Designing a minibinder for a DUF2087 domain

An arginine projects from a helix of the target, a DUF2087 domain-containing protein from Bacillales, and lies against a tryptophan and an isoleucine of the 87-residue starting binder. All structures and outcomes here are computed, and none comes from an experiment.

Target sequence: MYIEKFHFTEEERKKTIEAFIKNGVLRELPSKEKRKVIILLELIKKFEEGSSYSEKEVNEIIKNFYKDFAILRRYLVDYQLLERSKDCSSYWINSSLAIKNITN

Starting binder: SQEALNALAQALWDLEGKLIEIDFGIKSAEMAKEAIKEAQKIIDALKEIKNSSKSKSIRKLAQSKIENAENAKEIFERLYEKYKAQQ

Predicted complex (target, then binder):
């Protein structure tokens, strides 16, 4: 899984969150890839494992976090945190993801 | 056929992906103005797929992608006004 290549300390995670997220809202996208991964791992926590979402439902969840929701939805898929059906009718958390171990 | 439907869905995904590549680098009024033009080209291509498809599922997906692209275009328009005001 693509995100398994990225390693960061709890201090690195906290610094990135503090710098880029205020009051639960992402202020801007980080340019450095490790920082993007940290942000995406925070965002994926808003989704429930075992649930299936329409594209509209995914967009609404992301919109509460960042107004430019399409870029983040695409990143969640490209970084293999979220999977989609070939026809984009449904999205779900990647079932092979050990999210608790990475984000805790 | 399902292969044809999957190919159209992939084309719609790829068009949205071009929009996202444009979004990442906007740092000036000139870049925002160009992004607005490119977003409109993408919207037009999405509408062409929607209008030419007999598949209800493809038309529904295309409409969703059009709405996403219109939202991005509005963001680029706000960025243009922001950077223009700083000149």
């Amino acid at each position: 899984m693509y995100i398994e290549k990225f390693h960061f300390t709890e201090e690195e995670r906290k610094k990135t969150i503090e710098a880029f997220i205020k009051n639960g809202v992402l202020r801007e996208l980080p340019s450095k890839e490790k920082r993007k991964v940290i942000i995406l791992l925070e965002l994926i926590k808003k989704f429930e494992e075992g649930s299936s979402y329409s594209e509209k439902e995914v967009n609404e969840i992301i919109k509460n976090f960042y107004k430019d929701f399409a870029i983040l939805r695409r990143y969640l898929v490209d970084y293999q945190l979220l999977e989609r059906s070939k026809d984009c009718s449904s999205y779900w958390i990647n079932s092979s993801l050990a999210i608790k171990n990475i984000t805790n | 056929s399902q292969e044809a439907l999957n190919a159209l869905a992939q084309a719609l995904w790829d068009l949205e992906g071009k929009l996202i590549e444009i979004d990442f680098g906007i740092k000036s009024a000139e870049m925002a103005k160009e992004a607005i033009k490119e977003a409109q080209k993408i919207i037009d291509a999405l509408k062409e797929i929607k209008n030419s498809s007999k598949s209800k599922s493809i038309r529904k997906l295309a409409q969703s992608k059009i709405e996403n692209a219109e939202n991005a275009k509005e963001i680029f328009e706000r960025l243009y006004e922001k950077y223009k005001a700083q000149q």

That arginine is the target's Arg74. The binder faces the site with its first and third helices. Every substitution is made in the binder, and each variant is compared with its parent, the best design so far.

How do Asn6 to Leu, Ile20 to Ser and Ile75 to Val rate together?

Prediction: Very harmful, most likely. In the parent, Asn6 touches the target's Lys86, Ile20 its Ala70, Ile71 and Arg74, and Ile75 its Asp68. The variant has no reliable pose. Serine would give up much of the nonpolar packing at position 20, though any of the three changes could contribute.

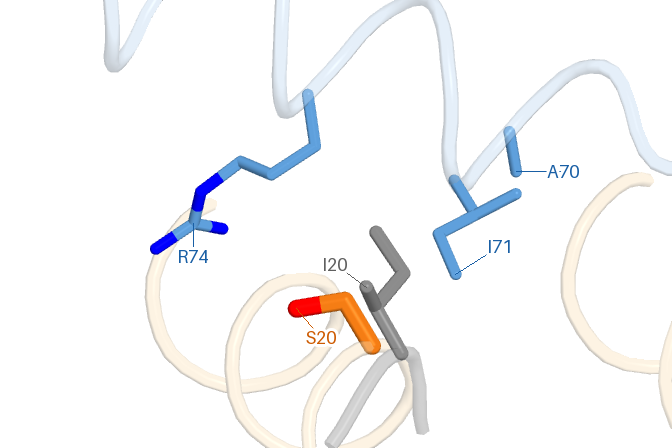
Ile20 to Ser on the parent's pose, with the old side chain gray, the new one orange and target Ala70, Ile71 and Arg74 blue. In every panel, a dashed line is a polar contact in that particular model; the description keeps to bonds found in a majority of the models.

Would Asp23 to Trp hurt how the binder sticks?

Prediction: Yes, it is expected to hurt badly. This loop aspartate lies near the target's Asp68, so removing its charge might relieve repulsion, yet the model cannot place the variant with confidence. A large ring may not suit the loop.

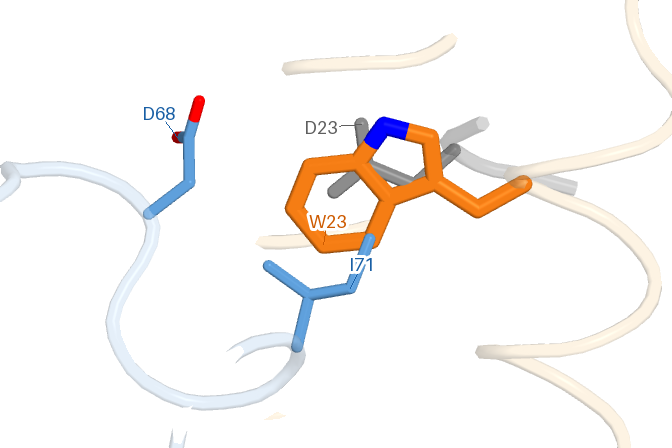
Asp23 to Trp, near target Asp68 and Ile71.

What would you expect from Gln10 to Glu?

Prediction: Roughly unchanged binding. On the first helix, Gln10 only grazes the target's Arg84, whereas glutamate forms a salt bridge with it. Water may compete well enough to offset the gain. The parent stays.

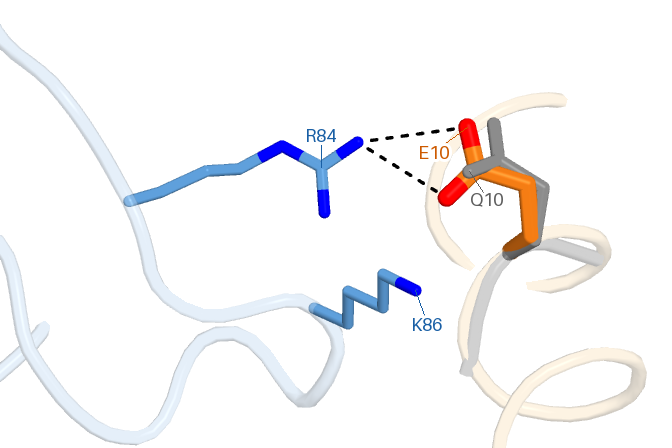
Gln10 to Glu, near target Arg84 and Lys86.

How does Asp23 to Leu compare with the parent?

Prediction: It probably falls far short. Again the charge near the target's Asp68 goes, and no dependable pose emerges. Both hydrophobic replacements fare poorly, suggesting that the loop needs aspartate's small size or polarity.

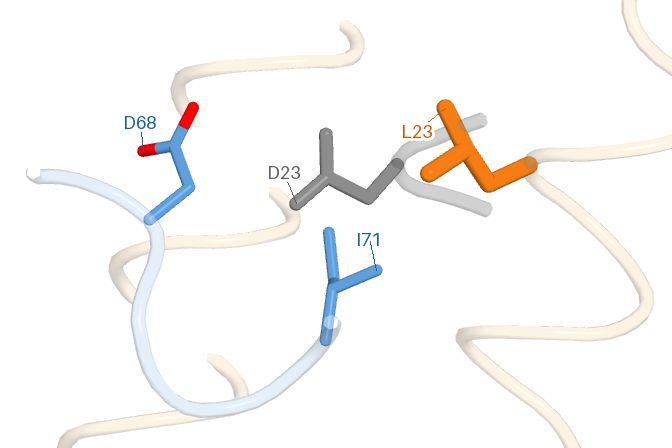
Asp23 to Leu, near target Asp68 and Ile71.

How would you rate Ala9 to Ser, Trp13 to Gln and Glu16 to Leu?

Prediction: Severely harmful, most likely. These first-helix changes leave the docking uncertain. In the parent, Ala9 rests on the target's Asp87 and Glu16 pairs with its Arg73. Trp13 makes a backbone hydrogen bond with target Arg74 and covers Arg74, Val77, Arg84 and Cys88. Losing the ring and the ion pair is a plausible cause, but their effects cannot be separated.

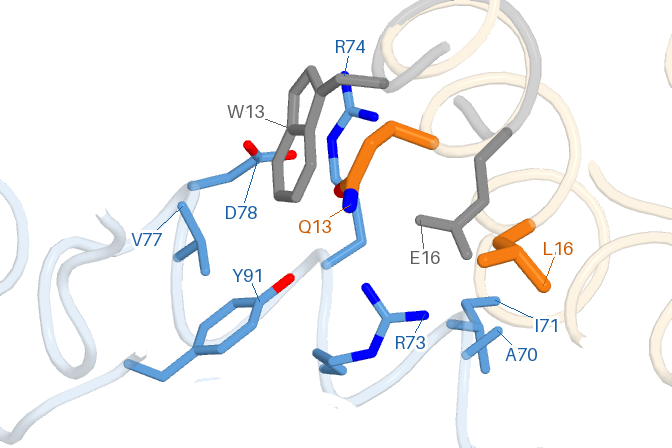
Trp13 to Gln and Glu16 to Leu on the parent's pose, near target Arg73, Arg74 and Val77.

Would Phe76 to Tyr weaken binding?

Prediction: No, it should help greatly, and it is carried forward. Neither ring on the third helix touches the target steadily, so direct contacts do not explain the gain. Elsewhere, the binder's Gln2 gains a hydrogen bond to target Asp87 and its Glu16 a salt bridge to target Arg74, while its Ser64 loses a hydrogen bond to target Glu55.

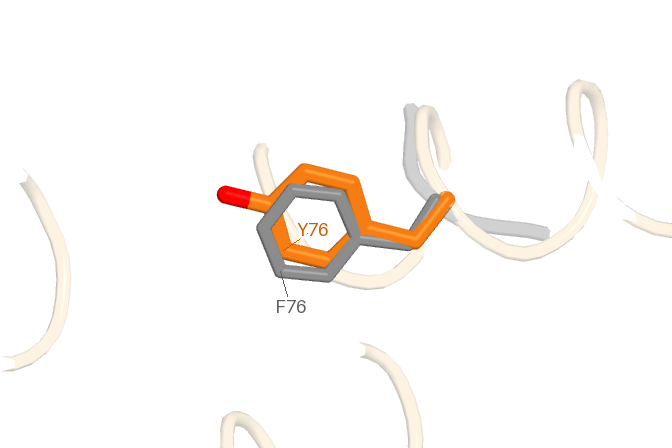
Phe76 to Tyr, with the parent overlaid on the variant's pose and no target residue near enough to draw.

What should Gln10 to Glu with Asn71 to His do?

Prediction: Expect stronger binding, probably, and both enter the parent. Glu10 again pairs with the target's Arg84. On the third helix, Asn71 has no steady contact in this parent, but histidine hydrogen-bonds to the backbone of target Lys67 and leans on Phe69, as suits a polar ring. Glu10 alone made little difference earlier, which hints at histidine, but the parent differs and the pose shifts.

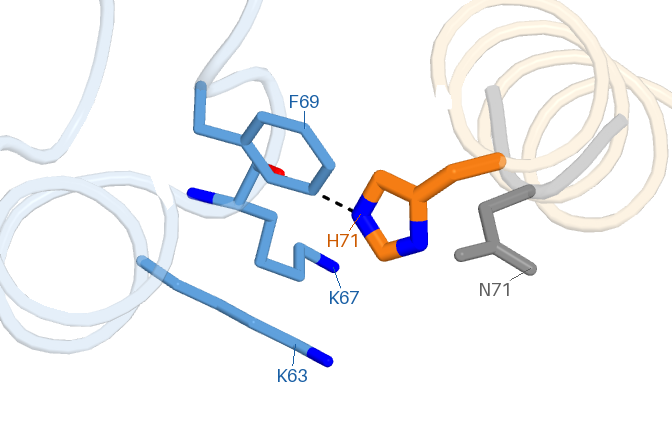
Asn71 to His near target Lys63, Lys67 and Phe69, with the parent overlaid on the variant's pose.

How do Lys60 to Asp and Ser64 to Thr measure up?

Prediction: They probably match the parent, which stays. Position 60 on the third helix has no lasting contact with either charge. Ser64, again hydrogen-bonded to the target's Glu55 in this parent, becomes a threonine that lies against Glu55 and Lys56, apparently an even trade.

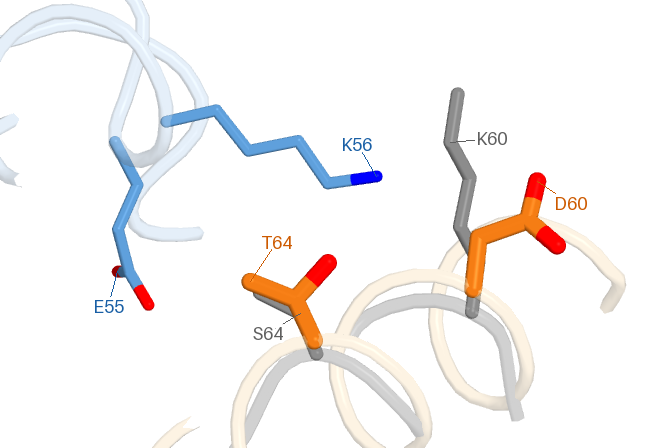
Ser64 to Thr and Lys60 to Asp, near target Glu55 and Lys56.

How do Glu16 to Gln, Ile20 to Val and Leu61 to Ala rate?

Prediction: Very harmful, most likely, with no trustworthy pose. Glutamine lacks the charge that pairs with target Arg73. Valine offers less surface to the target's Ile71, Arg74 and Tyr75, and alanine less to its Asp87. These modest losses may add up.

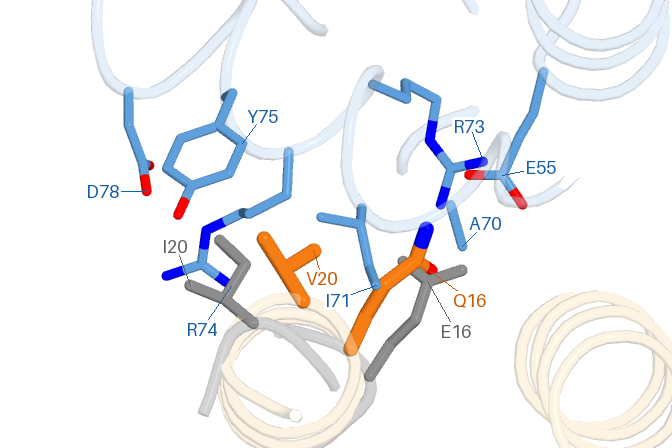
Ile20 to Val and Glu16 to Gln on the parent's pose, near target Ile71, Arg73, Arg74 and Tyr75.

Would Ser64 to Thr alone hurt?

Prediction: No, likely no real effect, and serine is kept. Packing against the target's Glu55 replaces the hydrogen bond, which therefore seems dispensable.

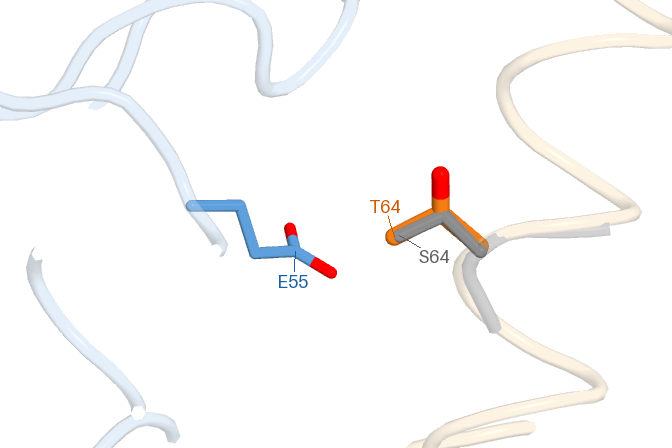
Ser64 to Thr, beside target Glu55.

What would you expect from Glu16 to Asp with Ile20 to Tyr?

Prediction: Much weaker binding, likely, and the pose is unresolved. The shorter acid may not reach the target's Arg73, or tyrosine may crowd the patch around its Ile71, Arg74 and Tyr75 where isoleucine fits.

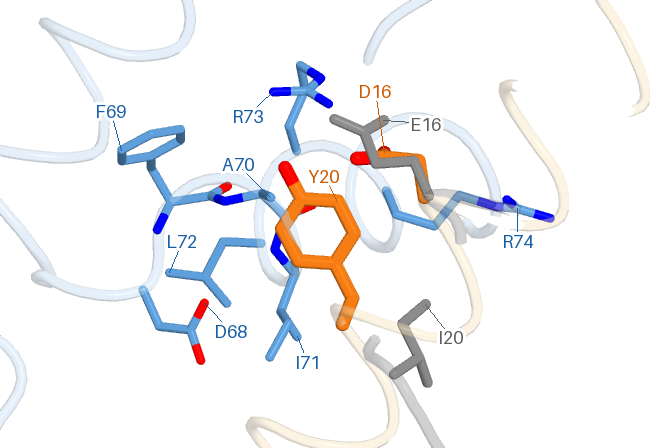
Ile20 to Tyr and Glu16 to Asp on the parent's pose, near target Ile71, Arg73 and Arg74.

How does Ala72 to Asp fare against the parent?

Prediction: It probably does far worse. The third-helix alanine just brushes the target's Asp68. With aspartate, the binder docks differently and forms salt bridges to target Lys32 and Arg35. Repulsion from that Asp68 may disfavor the original pose, and new ion pairs need not compensate.

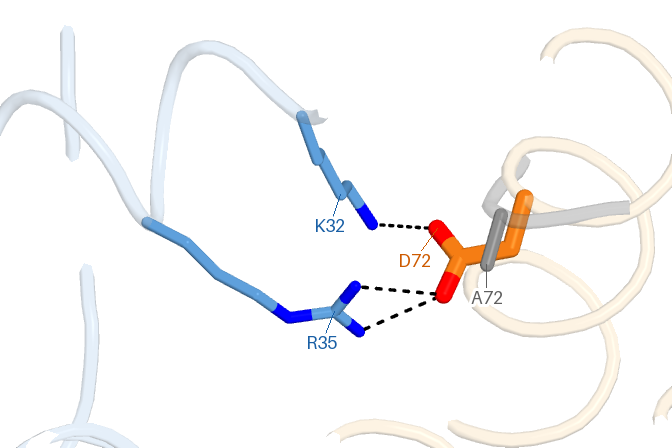
Ala72 to Asp near target Lys32 and Arg35, with the parent overlaid on the variant's pose.

How would you rate Ala9 to Gly with Ser64 to Thr?

Prediction: Strongly harmful, most likely. Thr64 lies against target Glu55 and Lys56 in place of serine's hydrogen bond, and threonine alone made little difference, so suspicion falls on glycine. Both residues at position 9 only skim the target's Lys86 and Asp87. Contacts explain little, but glycine may destabilize the first helix.

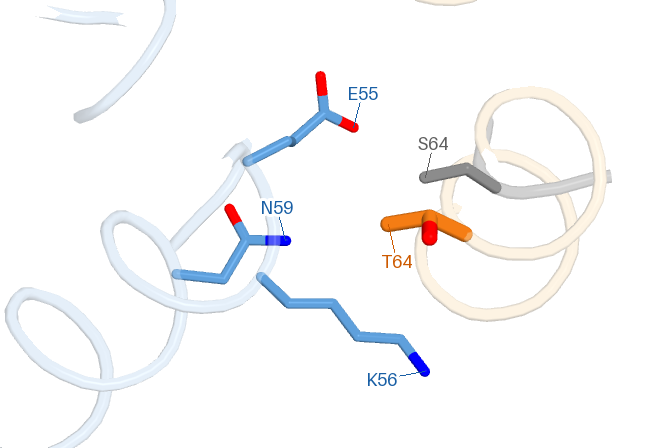
Ser64 to Thr, near target Glu55, Lys56 and Asn59.

Would Glu38 to Gly with Asn68 to Asp hurt?

Prediction: Yes, it is expected to hurt severely, and no convincing pose is found. The binder's Asn68 hydrogen-bonds to target Glu55 and Asn59 and touches Phe69. Aspartate would put a negative charge by that glutamate and remove a hydrogen-bond donor. Glu38 has no steady target contact, but glycine could also loosen the second helix.

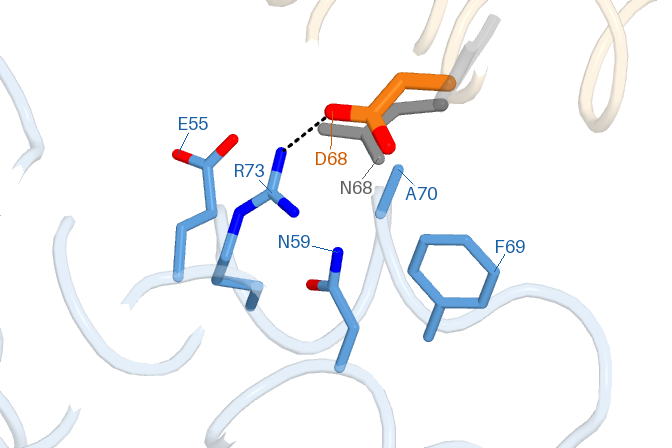
Asn68 to Asp, near target Glu55, Asn59 and Phe69.

What should Glu16 to Lys, Ser64 to Asn and Ala72 to Gly do?

Prediction: Expect far weaker binding, with no settled pose. Lysine ends the like-charge pairing with target Glu55 but would repel Arg73. Asparagine may disturb serine's bond to that Glu55, and glycine may weaken the helix near target Asp68. No single cause is isolated.

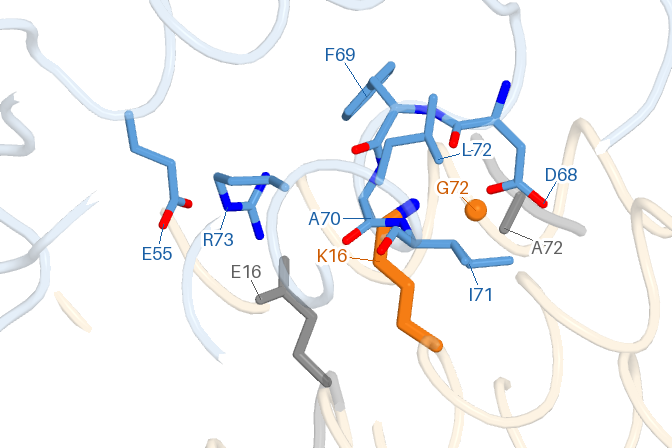
Glu16 to Lys and Ala72 to Gly on the parent's pose, near target Glu55, Asp68 and Arg73.

How do Ile20 to Trp and Tyr76 to Leu compare with the parent?

Prediction: They probably fall well below it. Tryptophan still covers the target's Ile71 and Arg74 but trades its Tyr75 for Ala70. In this parent, Tyr76 hydrogen-bonds to target Asp68, a contact leucine cannot make. Either the extra bulk or the missing hydroxyl could be responsible.

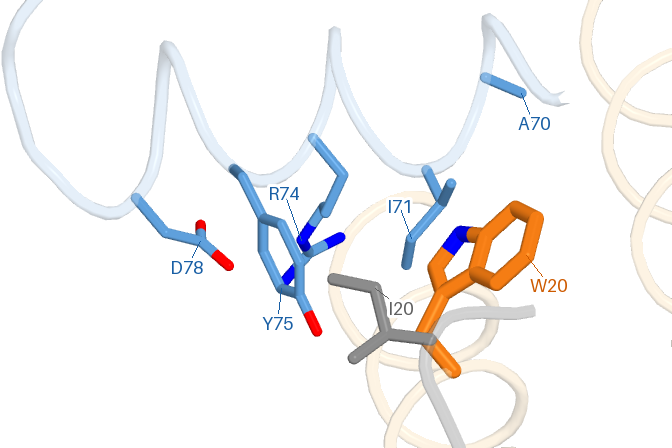
Ile20 to Trp, near target Ala70, Ile71, Arg74 and Tyr75.

How do Phe24 to His, Ile75 to Val and Arg78 to Glu rate?

Prediction: Beneficial, most likely, and all are kept. In the loop, histidine sits on target Ile71, whereas phenylalanine lay against Leu29 and Tyr75. On the third helix, valine keeps isoleucine's contact with target Lys67 and loses that with Asp68. Arg78 has no steady partner, but glutamate forms a salt bridge with the same lysine. That charge match may help, though the credit cannot be divided.

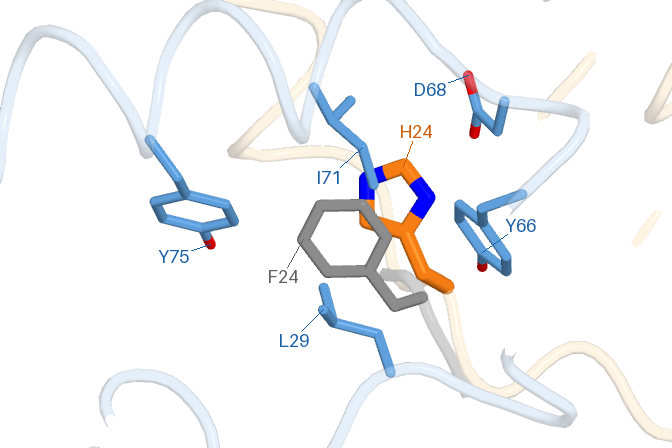
Phe24 to His, near target Leu29, Ile71 and Tyr75.

This variant is the best overall, predicted to bind far better than the start and with a confidently modelled interface. It carries Glu10, His24, His71, Val75, Tyr76 and Glu78.

Final binder: SQEALNALAEALWDLEGKLIEIDHGIKSAEMAKEAIKEAQKIIDALKEIKNSSKSKSIRKLAQSKIENAEHAKEVYEELYEKYKAQQ

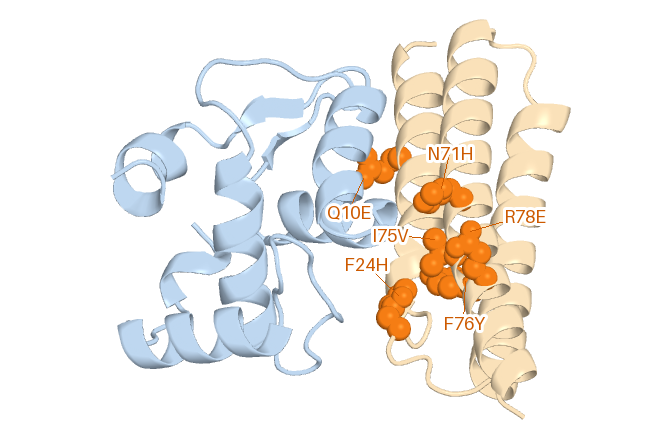
The final complex, with the target pale blue, the binder pale orange and the changed side chains as orange spheres.

What does this target want from a binder?

On the first helix, the predictions favor Trp13 over the target's Arg74 and Val77, medium-sized nonpolar Ile20 against its Ile71 and Tyr75, and Glu16 reaching its Arg73. On the third, they favor a neutral amide, Asn68, by target Glu55 and Asn59, His71 on its Phe69, Tyr76 by its Asp68 and an acid at position 78 for its Lys67. Much of this rests on combined substitutions, and the clearest single gain comes from Tyr76. Position 64 accepts serine or threonine, and position 10 glutamine or glutamate.

The predictions argue against large hydrophobic residues at binder position 23 and aspartate at 72. Less directly, they discourage glycine in the helices, an acid at 68 and resizing the side chain at 20.